A tryptophan in a short helix near the start of the chain is the most distinctive residue of this site, which otherwise mixes hydrophobic side chains with many lysines and arginines. The target is a resolvase HTH domain-containing protein from Rhodanobacteraceae, possibly just one domain of it, and the design is a 69-residue minibinder.

Target sequence: MPVDGWERYKDLDHETQRQVKGIVKGRIRGGDFPSISETVGLSAHHVSHYIHILRIPTTNAFRMRRLAKLYCQGLSAPEVAQRMGLTVRAVNVLRGHLRLPPFPRQKHRMKLSVPGHPGLTVRQVAEKLGVSRQTVYNRIPAAQRSIETTP

Starting binder: EELSEEEEEEMKQFLSYYYSKNPKAFEKFLKKKDPELFKKFMAGGGSLSAEEKAALLTKYPGIIDYLSQ

Backbone model:
């Protein structure tokens, strides 16, 4: 019969369960074995034993799964990086390891504010006023228009 | 120390997999749990959409180890 690490964990006494939670937290946060050992009050040998019998994942395995979850939510790479506490470069490296396509673009691409029409896009203002988008666009300060060229 | 609710769920999902080093056991598990995805996966993996690949990685955490073989 296959052995389920969660069932093994549930069979542990309360103190040991607390120590295992500490090991998991350390692995999630990228702590080294000495700091994990000290935090949970176990020798490195005992920490290694529980990692083995429960198949506690590496930091990178936790990161890769978290990245895949956030990818499924449609977040941009900067949003994922913020959520994971990583750089955008690190997020894209992990994405590449998982062979996932690029994250979607950030939905904030239209940071332009049309004078007198807060909360509306250039397109919405053009439709409202019955004019071309270029006419609306020309009403936006030139500094803001150069920011718009970012997709 | 305390785990956040998200961390605790993640721990449970990772500790609940047992097929990481047995590709036949993972294939049998996936076939039973998600036959449509299993069909696409066994058809070479290239027919999976990006969203299907991401869902496979999040829903079945053992796939990370399976792909590493």
């Amino acid at each position: 019969m296959p052995v389920d690490g969660w069932e093994r964990y549930k069979d542990l006494d309360h103190e040991t369960q607390r120590q295992v939670k500490g090991i998991v937290k350390g692995r999630i946060r990228g702590g080294d074995f000495p700091s994990i050992s000290e935090t949970v009050g176990l020798s490195a040998h005992h920490v290694s034993h529980y990692i083995h019998i429960l198949r506690i994942p590496t930091t990178n395995a936790f990161r890769m799964r978290r990245l895949a979850k956030l990818y499924c939510q449609g977040l941009s790479a900067p949003e994922v990086a913020q959520r994971m506490g990583l750089t955008v470069r690190a997020v894209n490296v992990l994405r590449g390891h998982l062979r996932l396509p690029p994250f979607p673009r950030q939905k904030h691409r239209m940071k332009l504010s049309v004078p007198g029409h807060p909360g509306l896009t250039v397109r919405q203002v053009a439709e409202k006023l019955g004019v071309s988008r270029q006419t609306v666009y020309n009403r936006i300060p030139a500094a803001q228009r150069s920011i718009e060229t970012t997709p | 120390e305390e785990l956040s609710e998200e961390e605790e769920e993640e721990m449970k999902q990772f500790l609940s997999y047992y097929y990481s080093k047995n590709p036949k056991a993972f294939e049998k598990f996936l076939k039973k749990k998600d036959p449509e995805l299993f069909k696409k996966f066994m058809a070479g993996g290239g027919s999976l959409s990006a969203e299907e690949k991401a869902a496979l990685l999040t829903k079945y955490p053992g796939i990370i180890d399976y792909l590493s073989q």

All structures and effects on binding here are computed, and however reasonable they look, none has been measured. Mutations are always in the binder, and each variant is built on and compared with the baseline, the best design so far.

Q: What does M11G/A54K do? M11, in the binder's first helix, rests on target Y9 and V24, and A54, in its fourth, on target Y71.

A: The variant is less likely to bind, by the model, which cannot place it with confidence. Glycine removes a hydrophobic side chain and can loosen a helix, while lysine may crowd the tyrosine. Either could be responsible.

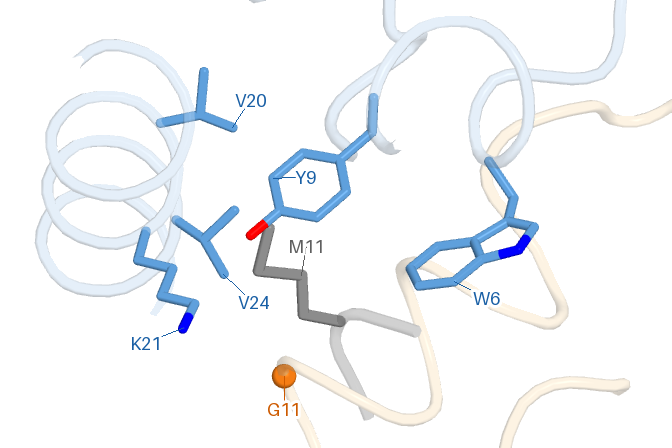
M11G beside target Y9 and V24, with the old side chain gray, the new one orange and target residues blue, as in all close-ups. These views use one predicted model apiece and draw its polar contacts as dashes; the text goes by what most predictions agree on, which may be fewer bonds.

Q: How does E10S fare? E10, in the first helix, lies against target F62 and R66 and forms a salt bridge with the latter.

A: The model finds it more likely to bind, and it becomes the baseline. Serine touches target F62 and R65. Binder Q13 loses its hydrogen bond to R65, but binder E6 gains a salt bridge, and T58 a hydrogen bond, with target K69. A small residue may let the neighbours settle more favorably.

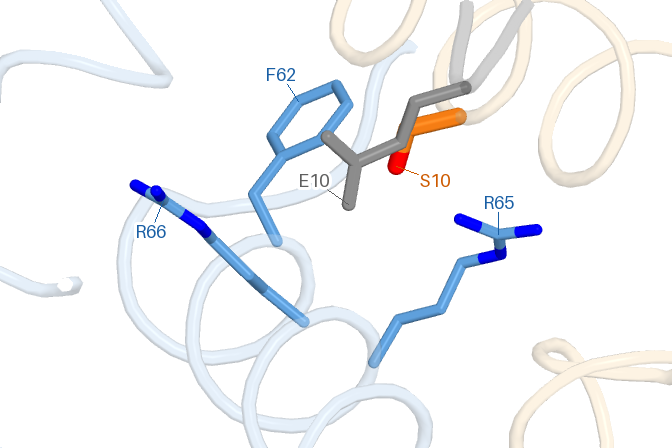
E10S with target F62, R65 and R66.

Q: And L57I? This leucine in the fourth helix contacts target A68, L98 and L100.

A: Binding is more likely, by the model, so I57 is kept. It holds A68 and L98 but leaves L100, as does binder K53. Isoleucine branches closer to the backbone and may fit better here, though the contacts alone do not explain the gain.

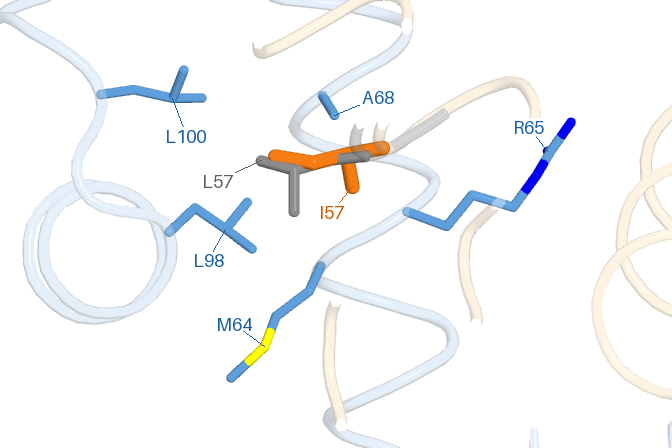
L57I among target A68, L98 and L100.

Q: What happens with S10Y, where the serine sits against target F62 and R65?

A: This variant is far less likely to bind, by the model. Tyrosine keeps both contacts and adds target R66, but binder E6 trades its salt bridge with target K69 for one with R66, and binder L67 leaves target L98. The ring probably takes up too much room and shifts the interface.

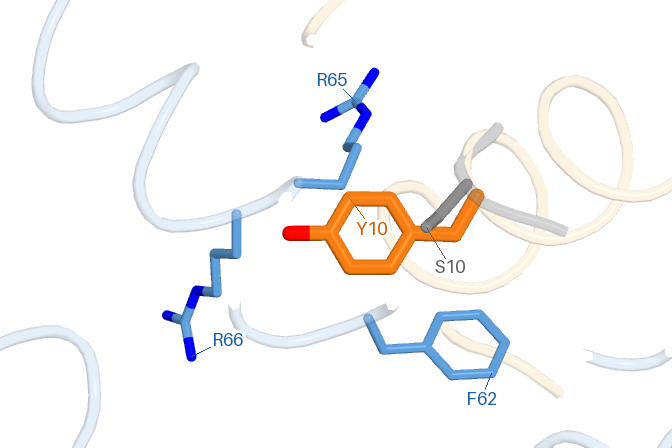
S10Y with target F62, R65 and R66.

Q: What about E1K/S10D? E1, at the binder's tip, grazes target K25 and T39, while S10 meets target F62 and R65.

A: The model rates the pair less likely to bind. D10 forms salt bridges with target R65 and K69, and K1 makes a backbone hydrogen bond to target K25, but binder E6 and L67 lose packing. The lysine may be unwelcome near a positive surface, or position 10 may prefer a neutral residue.

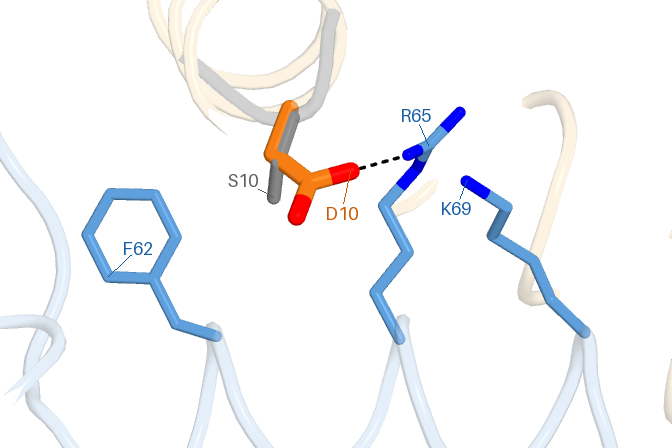
S10D with target F62, R65 and K69.

Q: How does I64T compare? I64, in the fifth helix, nestles against target M64 and L98.

A: By the model, binding becomes much less likely. Threonine retains only target M64, and binder L67 loses its contact with target L98 and its hydrogen bond to R99. A smaller, polar side chain probably leaves this hydrophobic patch poorly covered.

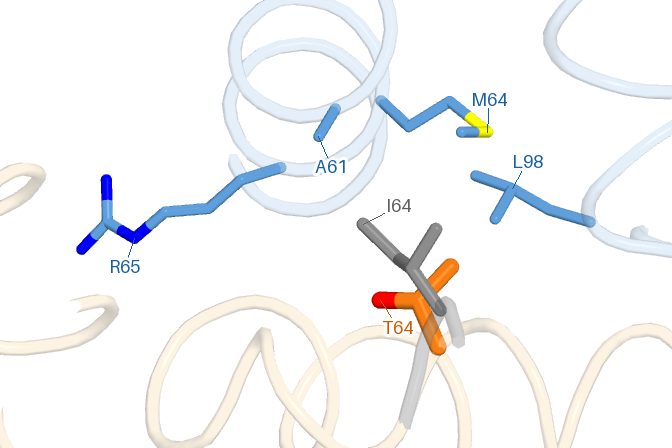
I64T near target M64 and L98.

Q: What comes of E8D/M11Y/A54L? E8 pairs with target K21, M11 covers target W6, Y9 and V24, and A54 faces target A68, Y71 and L100.

A: The variant is far less likely to bind, by the model, and no reliable complex emerges. Aspartate may fall short of the lysine, and the two bulkier residues may not fit. Their effects cannot be separated.

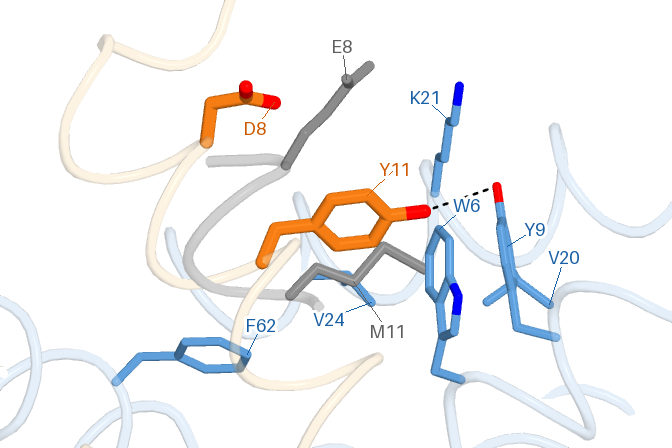
M11Y and E8D near target W6, Y9, K21 and V24.

Q: Where does L15M/I57L lead? L15, in the first helix, makes backbone hydrogen bonds with target G5 and W6 and leans on both and on Y9. I57 contacts target A68 and L98.

A: It leads to a design the model considers less likely to bind. Methionine adds target L54 and I56, and leucine regains target L100, but binder T58 loses hydrogen bonds to target R65 and K69. Undoing the favorable L57I may account for the decline, so methionine's own effect is uncertain.

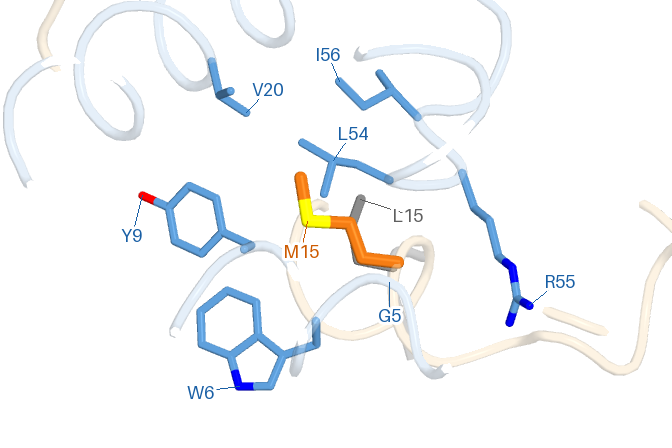
L15M with target G5, W6, Y9, L54 and I56.

Q: What is the effect of E1Q/Q13L? E1 only brushes target K25 and T39, and Q13, in the first helix, only brushes target R65.

A: Together they make the design more likely to bind, by the model, and both enter the baseline. Q1 settles on target G22, while L13 remains at the edge of R65. Leucine may steady the helix, but such small contact changes give no clear explanation.

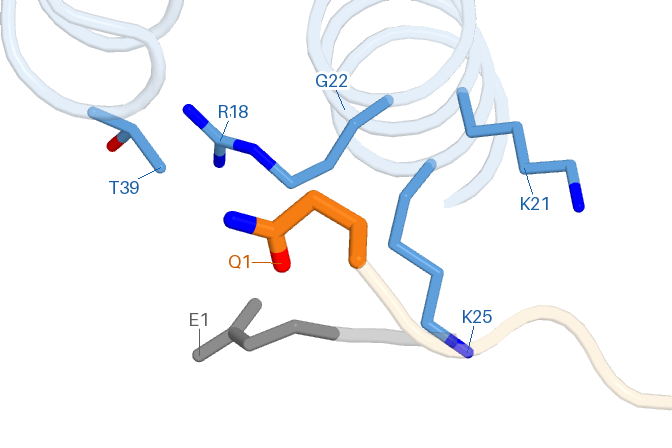
E1Q near target G22, K25 and T39.

Q: How does K12R/F14H/L67F turn out? In the first helix, K12 lies on target W6, and F14 on target P57, A61, F62 and R65. L67, in the fifth, touches target L98 and hydrogen-bonds through its backbone to R99.

A: The model judges it more likely to bind, and all three carry forward. R12 and H14 keep their predecessors' partners, while F67 only skims target H97, L98 and R99. Binder Y18 moves from target P2 onto R55, and S10 loses its packing. Arginine may stack well on the tryptophan, but no single mutation can be credited.

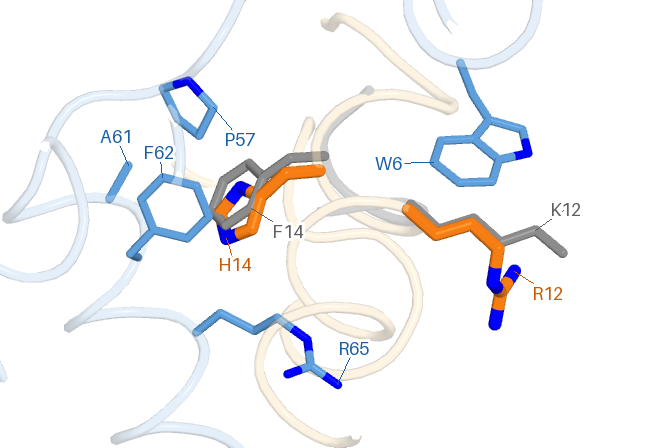
F14H and K12R with target W6, P57, A61, F62 and R65.

Q: What does S68M do? S68, in the binder's tail, makes faint contact with target H97.

A: The design is about as likely to bind, by the model, so the baseline stands. Methionine reaches target M64 and H97, while binder Y18 leaves target R55. Packing from a flexible end may be worth little.

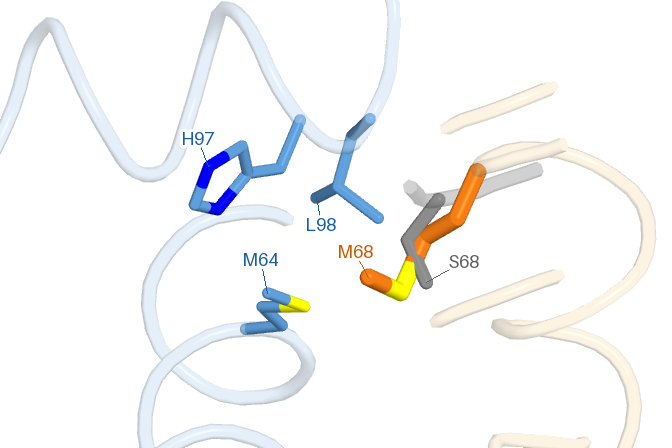
S68M near target M64 and H97.

Q: And E51N/S68M? E51, in the fourth helix, grazes target C72, and S68 grazes target H97.

A: The modelled likelihood of binding hardly moves, and neither mutation is kept. N51 stays at the fringe of target Y71 and C72, and the methionine again meets target M64 and H97. Both positions seem peripheral.

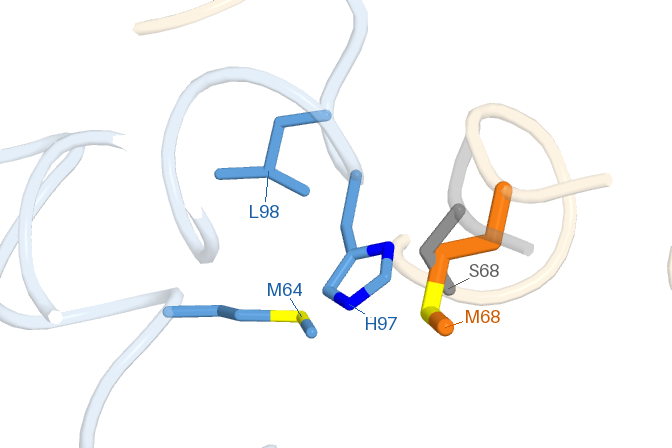
S68M, from the E51N/S68M variant, near target M64 and H97.

Q: What about I64M/S68M? I64 now rests on target A61, M64 and R65, with S68 just reaching target H97.

A: The model sees essentially the same chance of binding, and the baseline remains. Methionine at 64 keeps its partners, both new residues reach target L98, and binder E7 loses packing on target K25. Unlike threonine, methionine presumably preserves the hydrophobic cover.

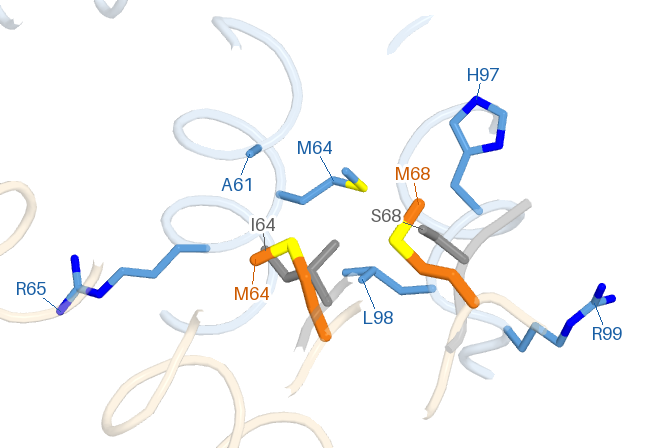
I64M and S68M with target A61, M64, R65, H97 and L98.

Q: How does L13K fare, given that L13 has only a glancing contact with target R65?

A: It is neither more nor less likely to bind, by the model, and is not adopted. Lysine lies along R65, and its flexible chain can probably turn its charge toward solvent.

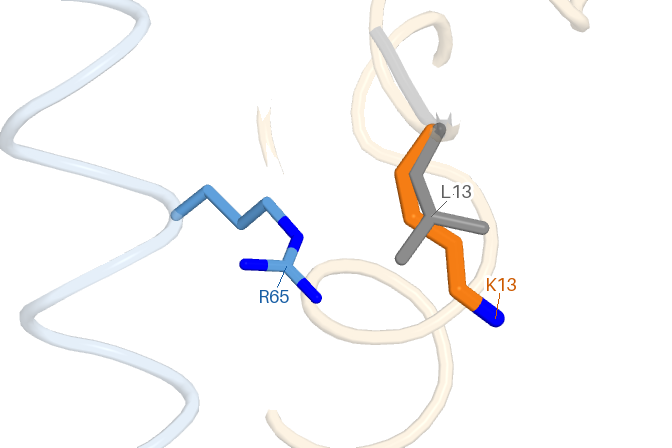
L13K beside target R65.

Q: What does E51N do alone, where the glutamate scarcely reaches target C72?

A: Predicted binding is about as likely as before, so E51 stays. Asparagine lightly touches target Y71 and C72, and the negative charge appears dispensable.

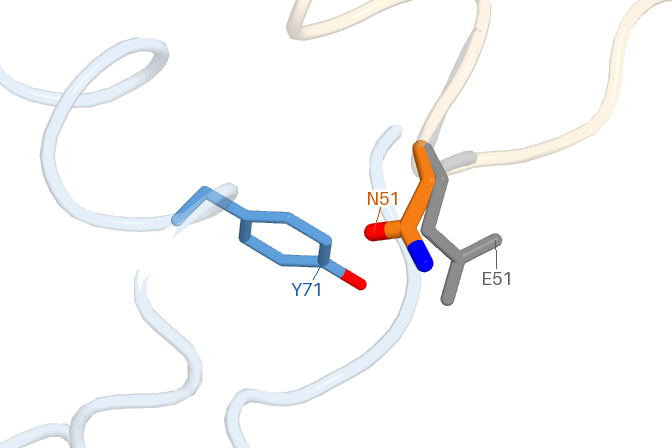
E51N beside target Y71.

Q: What happens with S16I? S16, in the first helix, makes slight contact with target D4 and W6.

A: Binding is far less likely, by the model, which finds no trustworthy arrangement of the two proteins. A bulky, branched residue may disturb the backbone hydrogen bonds of neighbouring L15, although serine's sparse contacts give no warning of this.

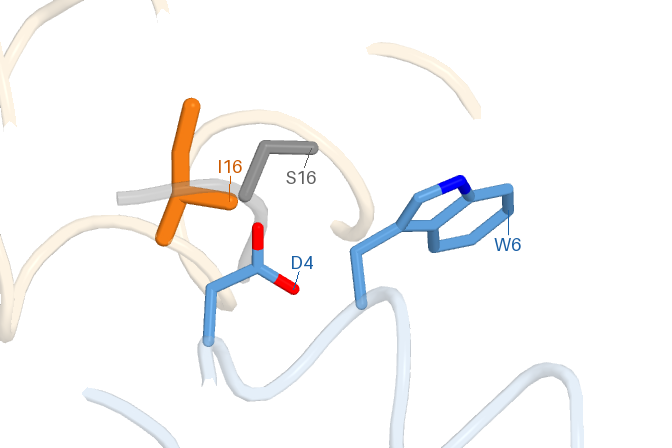
S16I near target D4 and W6.

Q: And L15F/A54P? L15 has its backbone hydrogen bonds to target G5 and W6 and touches both and I56, while A54 sits on target A68 and Y71.

A: By the model, this pair is less likely to bind. Phenylalanine adds target Y9, V20, V24 and P57, proline adds target C72 and L100, and binder A50 leaves target Y71. Proline may distort its helix, or the ring may crowd its pocket.

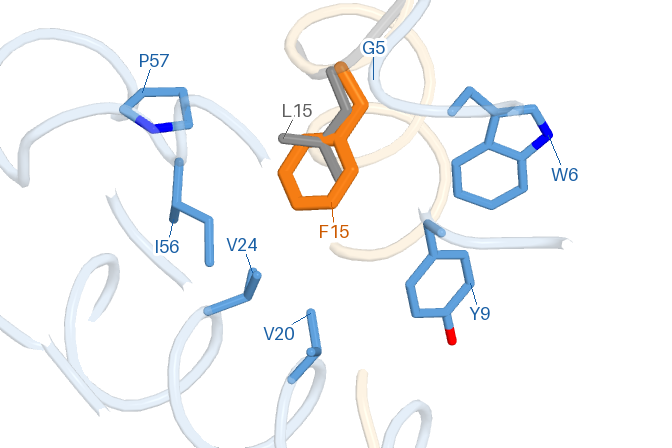
L15F with target G5, W6, Y9, V20, V24, I56 and P57.

The best design overall carries E1Q/E10S/K12R/Q13L/F14H/L57I/L67F. By the model, it is far more likely to bind than the starting design, and its interface is predicted with confidence.

Final binder: QELSEEEEESMRLHLSYYYSKNPKAFEKFLKKKDPELFKKFMAGGGSLSAEEKAALITKYPGIIDYFSQ

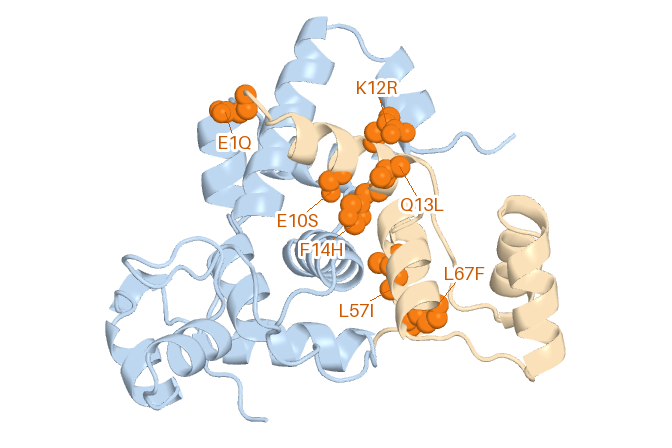
The final complex, with the target pale blue, the binder pale orange and side chains that differ from the start as orange spheres.

The predictions favor a binder that covers two hydrophobic regions. Around target W6, binder M11 and L15 supply nonpolar side chains, L15 adds backbone hydrogen bonds, and R12 lies on the tryptophan. Nearby, a ring at binder position 14 meets target P57 and F62. Across target M64, A68, Y71 and L98, the favored binder residues are alanine at 54, isoleucine at 57, and isoleucine or methionine at 64. Binder glutamates 6 to 9 pair with target K69, K25, K21 and R65, while position 10 does best with a small, neutral serine.

The predictions argue against bulky residues at binder positions 10 and 16 and a small polar one at 64. Changes at 11, 15 and 54 also fare poorly, though they appear only in combinations. Positions 13, 51 and 68 tolerate the replacements tried, and extra contacts or salt bridges do not by themselves make predicted binding more likely.